Substitutions in a nanobody modelled against glycine cleavage system H protein

The starting design is a 112-residue nanobody (VHH) that sits against the C-terminal region of its target, glycine cleavage system H protein. All structures and binding effects described here are inferred by computation, and none has been measured.

Target sequence: MASIARCLRSARPAVAPILPRPAPALATARFGAIRRFSATAQNPIKRYTKYHEWIDISADKKTGVIGISEYAAEALGDVVYVELPEVGKAVQQGDTVGAVESVKSAADINSPVSCKVTHVNQLLEEAPGTINKVPEDDSHGGGWVAKVEVDEQGIKDLDSLMDAEAYKAFTATEEH

Starting nanobody sequence: EVQLVESGGGLVQAGGSLRLSCVASGIFFDDSVFAWYRQPPGNERDWVATISRKKAVLADSVKGRFTVSRDNAKNTLYLQMNSLEPEDTATYYCWDIFNTIWGQGTLVTVSS

A model of the two together, with the target as the first chain:
């Protein structure tokens, strides 16, 4: 199966400008963040792959949440099926953890870092279109795909990932 | 061997200019997307600019003062830094996003 980035690059779809969700750090002090209570998340760190996955990693860098970016979700179109990761599976950076199928295409979901899957978002079995609505929401009812334990290699892998500013610039340079 | 080598850093007074270079070897330079980052002393790495074959985007903090360009014939990336301020003091890195390769950095010090 083609990766999400390969799908986006090959098709170069006409992506309408969609405002990304507000940055979680600012929202944690505002209304949106208040609904997601997380007393332990002091400095959330969000990183993006060139293949359009994200990881929202804990301040101690031991746990994270994985999903696909809003850019990727828009380019895929209406998501009709998500192949969820296997709980307990250990993977390396770039290993396939799942897949997304839309009415237009299918793409693998690759792990942003070396990690072990601890939870999967069961909502996506019943409501895969949640990815289109809230692809980067890591709270209950959001479109996140998996929660993971990040290992020592996974912490190093973060250096190969883009922060949100760099990712926004990266997607802007991919447009015509 | 695949590598990126930055050069052009140094000491410059506030208001001055520097041009940084990043020479790539062992890659398909023309098809890659590159970024400039900087790491101020004691701080995290900050994104500065991204450039593809067709398009460049700069961070708001450097817009109007910095420009980024590439010379595909020389496999070289440039960062032109004008109107430098002490806050621009950092080690500057180039990064090949597609091949996931960082350069070793070049230090820029802006004195007041």
């Amino acid at each position: 199966m083609a990766s999400i980035a390969r799908c986006l690059r090959s098709a170069r779809p006409a992506v309408a400008p969609i405002l990304p969700r507000p940055a979680p750090a600012l929202a944690t002090a505002r209304f949106g963040a208040i609904r997601r209570f997380s007393a332990t998340a002091q400095n959330p760190i969000k990183r993006y792959t060139k293949y359009h996955e994200w990881i929202d990693i804990s301040a101690d860098k031991k746990t994270g949440v994985i999903g696909i970016s809003e850019y990727a979700a828009e380019a895929l179109g209406d998501v009709v099926y998500v192949e969820l990761p296997e709980v307990g599976k250990a993977v390396q950076q770039g290993d396939t953890v799942g897949a997304v199928e839309s009415v237009k295409s299918a793409a693998d979901i690759n792990s942003p870092v070396s990690c072990k899957v601890t939870h999967v978002n069961q909502l996506l079995e019943e409501a895969p279109g949640t990815i289109n609505k809230v692809p980067e929401d890591d709270s209950h009812g959001g479109g996140w795909v998996a929660k993971v334990e990040v290992d020592e290699q996974g912490i190093k892998d973060l250096d190969s990932l883009m922060d949100a500013e760099a990712y926004k610039a990266f997607t802007a340079t991919e447009e015509h | 061997e695949v590598q990126l080598v930055e050069s052009g850093g140094g000491l410059v007074q506030a208001g001055g200019s520097l041009r940084l270079s990043c020479v790539a070897s062992g890659i398909f330079f023309d098809d890659s997307v590159f970024a400039w980052y900087r790491q101020p002393p004691g701080n995290e790495r900050d994104w500065v600019a991204t450039i593809s074959r067709k398009k460049a985007v700069l961070a708001d903090s450097v817009k109007g003062r910095f420009t980024v360009s590439r010379d595909n014939a020389k496999n070289t990336l440039y960062l032109q830094m004008n109107s430098l301020e002490p806050e621009d003091t950092a080690t500057y890195y180039c990064w090949d996003i597609f091949n996931t390769i960082w350069g070793q950095g070049t230090l820029v010090t802006v004195s007041s």

Residues are numbered sequentially along each chain, without an antibody numbering scheme. The nanobody's framework Trp47 lies on target Glu165, Ala166 and Ala169, along a helix. Val33 in CDR1 meets target Phe170, and Val57 in CDR2 meets target Ala169. Also in CDR2, Ser52 and Lys55 hydrogen-bond to the target backbone at Thr173 and Ala172, respectively. From CDR3, Trp95, Ile97 and Phe98 together cover target Ser160, Met162 and Phe170, and Phe98 makes a backbone hydrogen bond to target Lys50. Each round alters the parent sequence, meaning the best design so far, and is compared with it.

In round 1, the Val33→Phe, Lys54→His mutant should bind the target far less avidly than the parent sequence. Nanobody Val33 rests against target Phe170, whereas Lys54 in CDR2 only grazes target His176. The mutant has no reliable pose. A phenyl ring may be too bulky for the space valine fills, but the two effects cannot be separated.

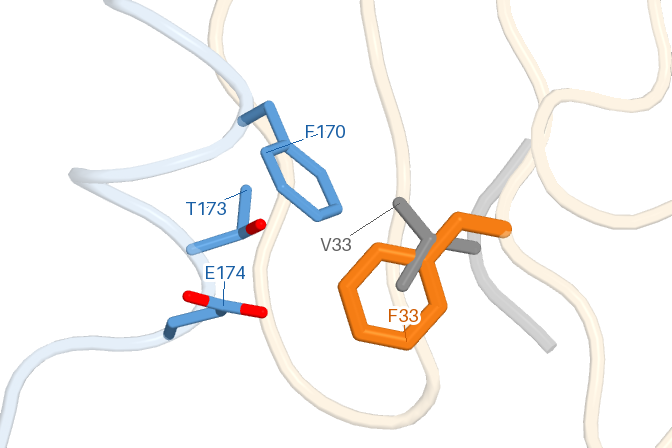
Val33→Phe near target Phe170, Thr173 and Glu174, with the old side chain in gray, the new one in orange and target residues in blue. Dashes in these pictures mark polar contacts in a single prediction; the description keeps to bonds found in a majority of the models.

As a result of Lys55→Val in round 2, predicted affinity decreases. Valine keeps the packing on target Thr173 and adds target His176, but it lacks lysine's hydrogen bond to the target Ala172 backbone. Nanobody Ser52 also loses its bond to target Thr173, while Thr100 gains contact with target Ser160. The added packing apparently cannot replace the polar contacts at the end of the helix.

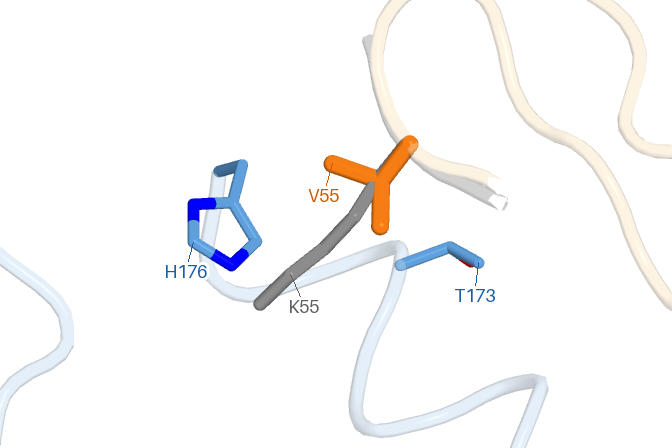
Lys55→Val near target Thr173 and His176, with the old binder laid onto the new pose.

Carrying Val57→His and Phe98→Glu in round 3, the binder is predicted to bind much worse than the parent sequence. The substitutions put polar groups where Val57 meets target Ala169 and where Phe98 meets target Phe170. No dependable pose emerges, and the loss cannot be assigned to either change alone.

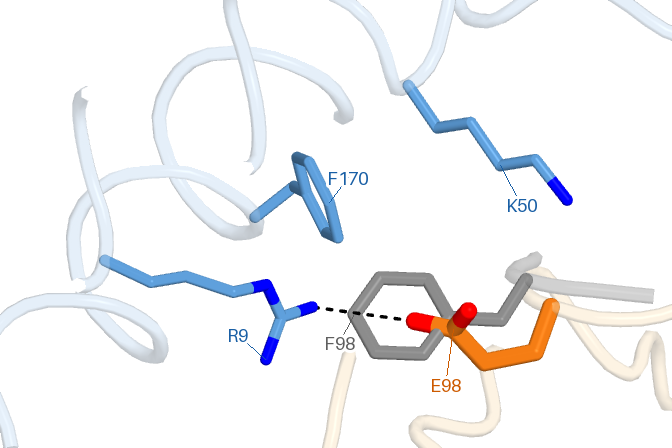
Phe98→Glu with target Arg9, Lys50 and Phe170.

In round 4, it seems that Val33→Leu and Thr50→Tyr, when placed in the parent sequence, are strongly unfavorable to predicted binding. Nanobody Val33 contacts target Phe170, and Thr50 in CDR2 lightly brushes target Ala166, Ala169, Phe170 and Thr173. Both replacements are larger and could crowd the helix, although the variant cannot be placed with enough confidence to confirm this.

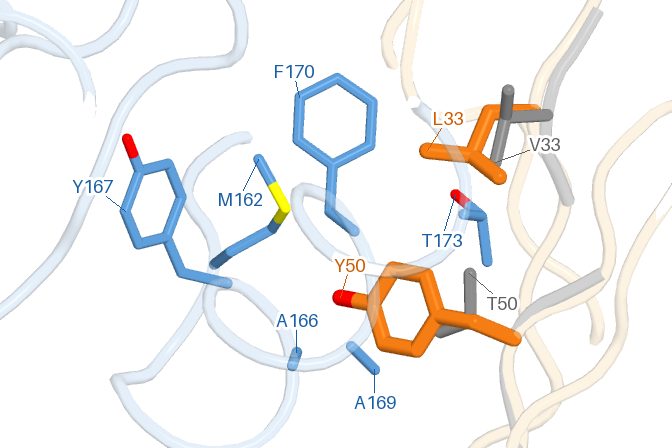
Thr50→Tyr and Val33→Leu laid onto the earlier design's pose, near target Met162, Ala166, Ala169, Phe170 and Thr173.

The Thr100→Leu mutant of round 5 should bind less avidly than the parent sequence. This CDR3 threonine makes only glancing contact with target Lys50 and Ser160, and leucine settles more fully against Ser160. The closer contact does not explain the decline, though a hydrocarbon side chain may be a poor partner for a small polar serine.

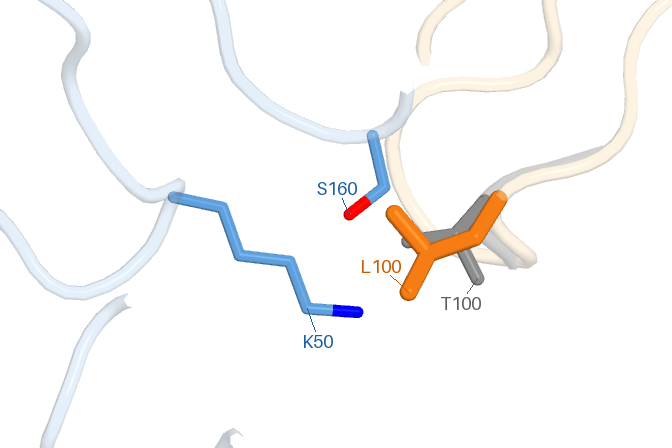
Thr100→Leu beside target Lys50 and Ser160.

As a result of Val57→Ala in round 6, computed affinity falls sharply. Nanobody Val57 lies on target Ala169, and shortening it leaves no reliable pose. Because the target's alanine offers only a methyl group, the nanobody probably needs the reach of valine to close this hydrophobic contact.

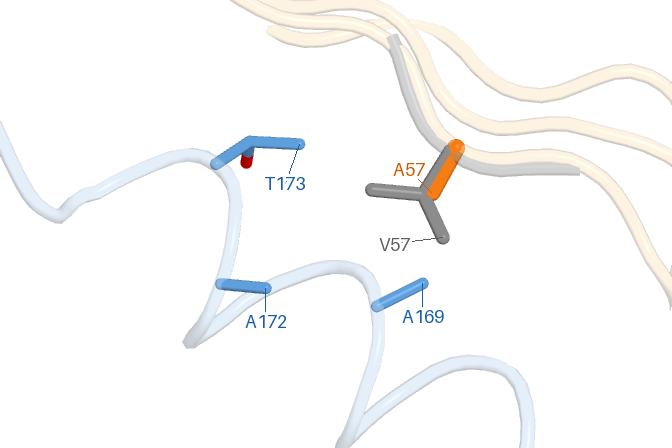
Val57→Ala laid onto the earlier design's pose, near target Ala169, Ala172 and Thr173.

Carrying Lys55→Pro and Phe98→Tyr in round 7, the binder is expected to bind worse than the parent sequence. Tyr98 preserves the contacts with target Lys50 and Phe170 and adds a hydrogen bond to target Glu174. Pro55, however, makes no lasting contact, and nanobody Ser52 again loses its bond to target Thr173. The resemblance to round 2 points toward the loss of lysine, without isolating it.

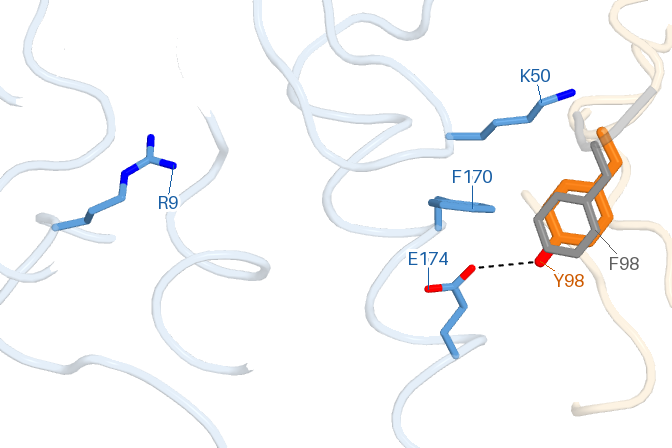
Phe98→Tyr with target Arg9, Lys50, Phe170 and Glu174.

In round 8, Lys54→Thr and Trp95→Asp together appear unfavorable to predicted binding. Lys54 has little contact to give up, but Trp95 covers target Ser160 and Met162, and neither replacement engages the target steadily. Nanobody Val33 also loses target Phe170, and Ile97 loses target Met162. Exchanging a broad ring for a short charged group plausibly loosens this hydrophobic patch, although Thr54 may contribute. The parent sequence is still the starting design.

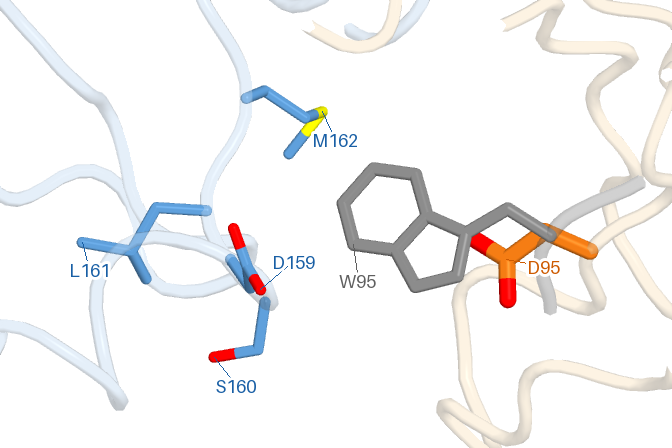
Trp95→Asp beside target Asp159, Ser160, Leu161 and Met162.

The Phe28→Pro, Phe98→Asp mutant of round 9 should bind the target more avidly than the parent sequence. Position 28 in CDR1 has no steady target contact with either residue. Asp98 keeps the backbone hydrogen bond to target Lys50 and gives up the packing on target Phe170, so that ring contact appears dispensable. Proline might stiffen CDR1, and aspartate might suit the nearby lysine's charge, but the contacts do not establish which matters. Both substitutions are carried forward.

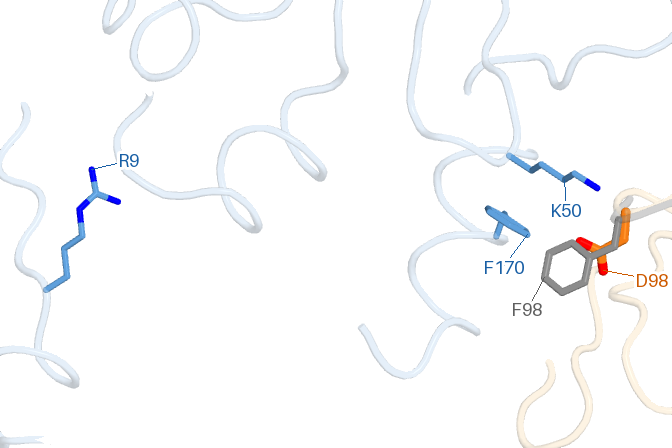
Phe98→Asp with target Arg9, Lys50 and Phe170.

As a result of Ser52→Leu and Lys55→Pro in round 10, predicted affinity drops steeply. In the parent sequence these CDR2 residues hydrogen-bond to the backbone of target Thr173 and Ala172. Neither new side chain can donate a hydrogen bond, which may be why the model finds no convincing pose.

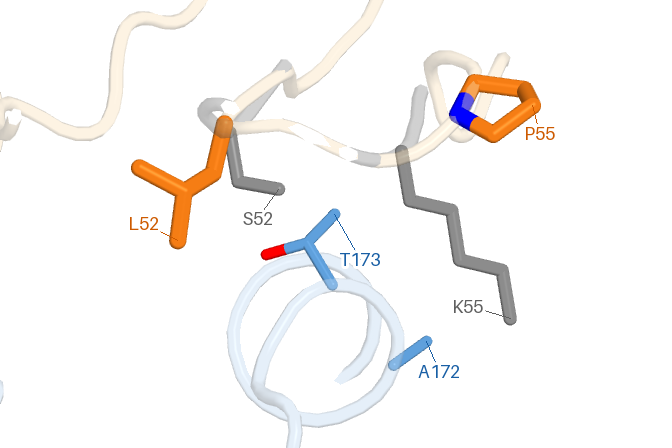
Lys55→Pro and Ser52→Leu laid onto the earlier design's pose, near target Ala172 and Thr173.

Carrying Thr100→Leu in round 11, now alongside Pro28 and Asp98, the binder is predicted to bind worse than the parent sequence. Threonine and leucine both rest on target Ser160 here. Nanobody Lys54 gains contact with target His176 and Asp98 forms a salt bridge with target Lys50, but Trp95 loses the contact with target Leu161 that it has in this parent. Leucine may disturb the neighboring CDR3 packing, and it is disfavored in both backgrounds.

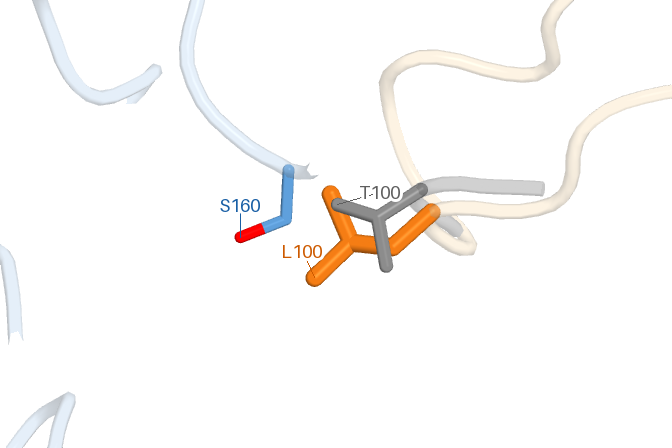
Thr100→Leu beside target Ser160.

In round 12, it seems that Asp98→Trp is inconsequential for predicted binding. Tryptophan retains the backbone hydrogen bond to target Lys50 and spreads over target Lys50, Tyr51 and Phe170 as the pose shifts. That such different residues perform alike suggests that the shared backbone bond matters more than side-chain coverage. Asp98 stays in the parent sequence.

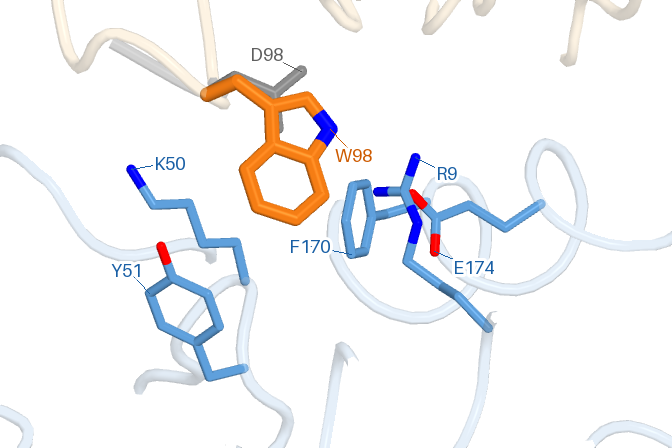
Asp98→Trp near target Lys50, Tyr51 and Phe170, with the old binder laid onto the new pose.

The Thr50→Ser mutant of round 13 should bind far less avidly than the parent sequence. Nanobody Thr50 now packs against target Ala169, whereas serine only skims target Ala169 and Thr173. The pose moves, Trp95 loses target Leu161, and framework Trp102 loses a hydrogen bond to the target Asp159 backbone. Threonine's extra methyl group appears to help seat the whole nanobody on the helix.

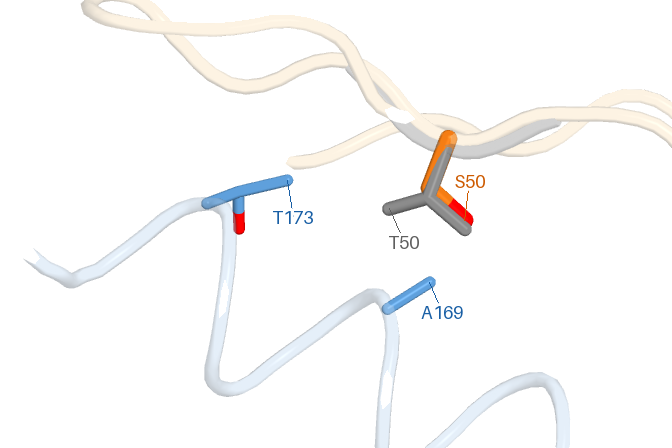
Thr50→Ser near target Ala169 and Thr173, with the old binder laid onto the new pose.

As a result of Ser52→Arg in round 14, predicted affinity increases. Serine touches target Thr173 and bonds to its backbone. In a shifted pose, arginine hydrogen-bonds to the backbone of target Phe170 and Thr173 and to the Thr173 side chain, while lying against both residues and target Glu174. Its long, positively charged donor group probably suits the end of a helix, where carbonyl oxygens are exposed and acidic residues follow. Arg52 joins the parent sequence.

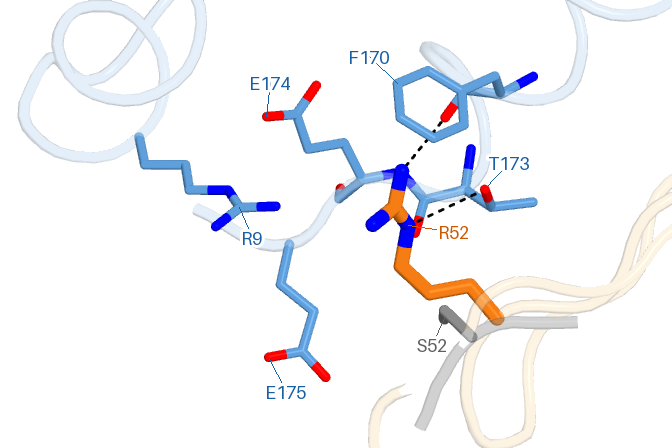
Ser52→Arg with target Phe170, Thr173, Glu174 and Glu175.

Carrying Asn99→Thr in round 15, the binder is expected to bind better than the parent sequence. Neither residue at this CDR3 position touches the target consistently, so the contacts offer no explanation. An effect on loop shape is possible. Thr99 is carried forward.

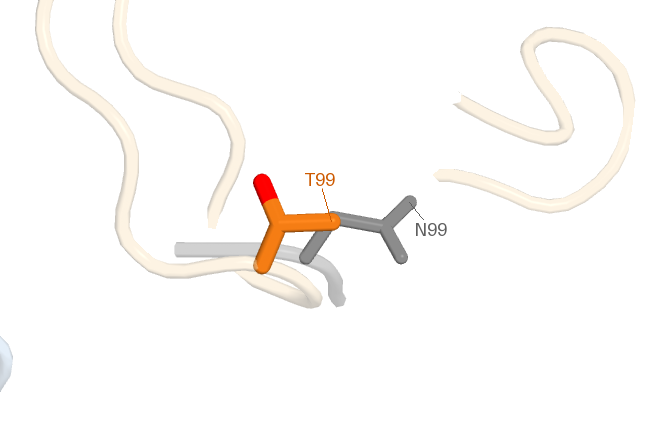
Asn99→Thr, with no target residue close enough to be drawn.

In round 16, Trp95→Ile and Asp98→Lys together seem highly unfavorable to computed binding. Nanobody Trp95 spans target Ser160, Leu161 and Met162, and Asp98 makes the backbone bond to target Lys50. The variant has no trustworthy pose. Isoleucine may be too small to replace the ring, and the new lysine may be repelled by the target's, but neither is tested alone.

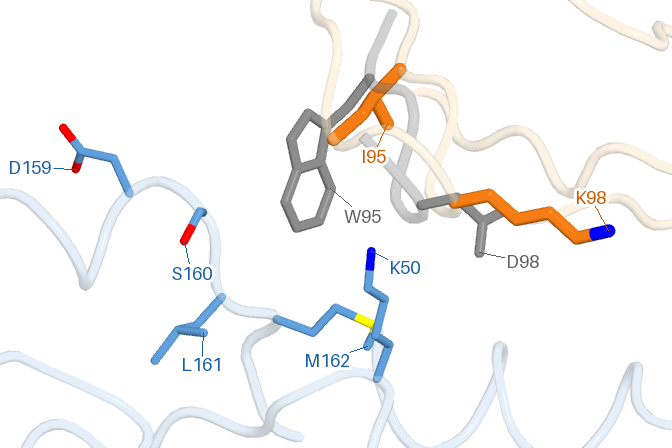
Trp95→Ile and Asp98→Lys with target Lys50, Asp159, Ser160, Leu161 and Met162.

The Ile97→Met, Thr100→Ala mutant of round 17 should bind much less avidly than the parent sequence. Methionine keeps isoleucine's contacts with target Met162 and Phe170 and also reaches target Lys50, while alanine still touches target Ser160. The losses lie elsewhere: framework Tyr37 no longer hydrogen-bonds to target Asp163, and nanobody Arg52 loses its bonds to the target backbone. One or both substitutions may change how the nanobody sits.

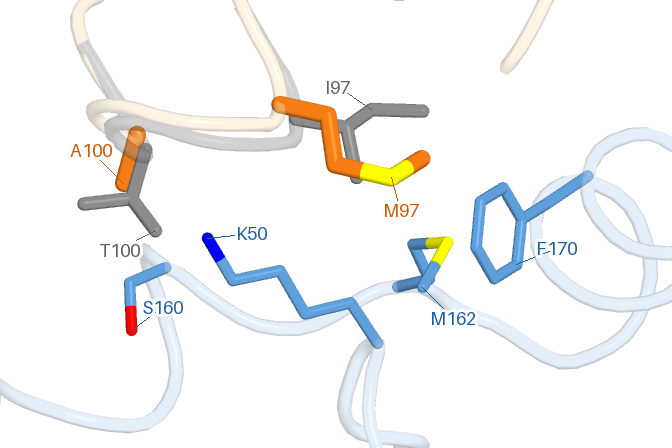
Ile97→Met and Thr100→Ala with target Lys50, Ser160, Met162 and Phe170.

As a result of Arg52→Glu in round 18, predicted affinity decreases markedly. Glutamate still touches target Thr173 but makes none of arginine's hydrogen bonds, and a new salt bridge between nanobody Asp98 and target Lys50 does not compensate. A carboxylate cannot donate to backbone carbonyls and is probably repelled by target Glu174 and Glu175.

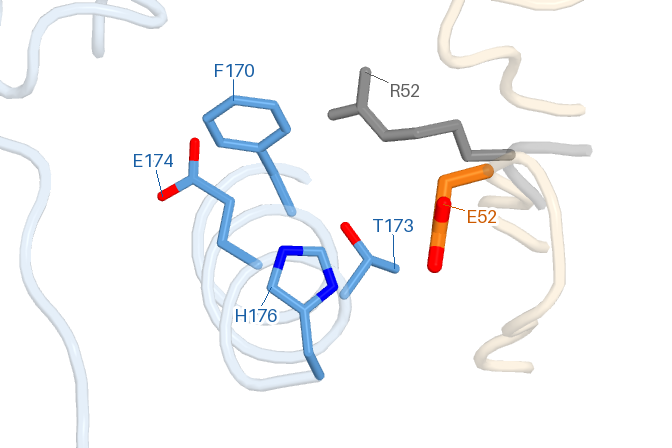
Arg52→Glu with target Phe170, Thr173, Glu174 and His176.

The best design overall is that of round 15, which combines Phe28→Pro, Ser52→Arg, Phe98→Asp and Asn99→Thr. It has a confidently modelled interface and is predicted to bind far better than the starting design.

Final nanobody sequence: EVQLVESGGGLVQAGGSLRLSCVASGIPFDDSVFAWYRQPPGNERDWVATIRRKKAVLADSVKGRFTVSRDNAKNTLYLQMNSLEPEDTATYYCWDIDTTIWGQGTLVTVSS

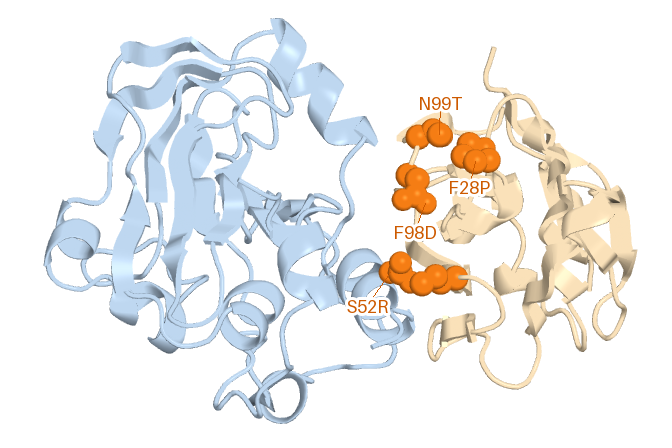
The final complex, with the target in pale blue, the nanobody in pale orange and side chains that differ from the start as orange spheres.

Against this target, the predictions favor hydrogen-bond donors at the end of the helix, with nanobody Arg52 and Lys55 addressing the backbone of target Phe170, Ala172 and Thr173. Along the helix they favor compact, branched side chains, with nanobody Thr50 and Val57 on target Ala169. Nanobody Val33 on target Phe170, Ile97 on target Met162 and Phe170, and the broad ring of Trp95 over target Ser160 to Met162 also appear worth keeping, although they are changed only in pairs of substitutions. Nanobody Trp47 on the helix, the hydrogen bonds from Tyr37 and Trp102, and a salt bridge from Arg53 to target Glu175 support the final interface but are never varied.

Nanobody position 98 accepts aspartate or tryptophan, both of which keep the backbone bond to target Lys50. Thr99, and Pro28 in combination with Asp98, are favored without steady target contacts of their own. The predictions argue against shortening nanobody positions 50 or 57, or placing an acid at 52, valine at 55 or leucine at 100, and they suggest caution with added bulk at 33 and 50. Extra contact alone does not reliably improve predicted binding, particularly when it comes at the cost of hydrogen bonds to the target backbone.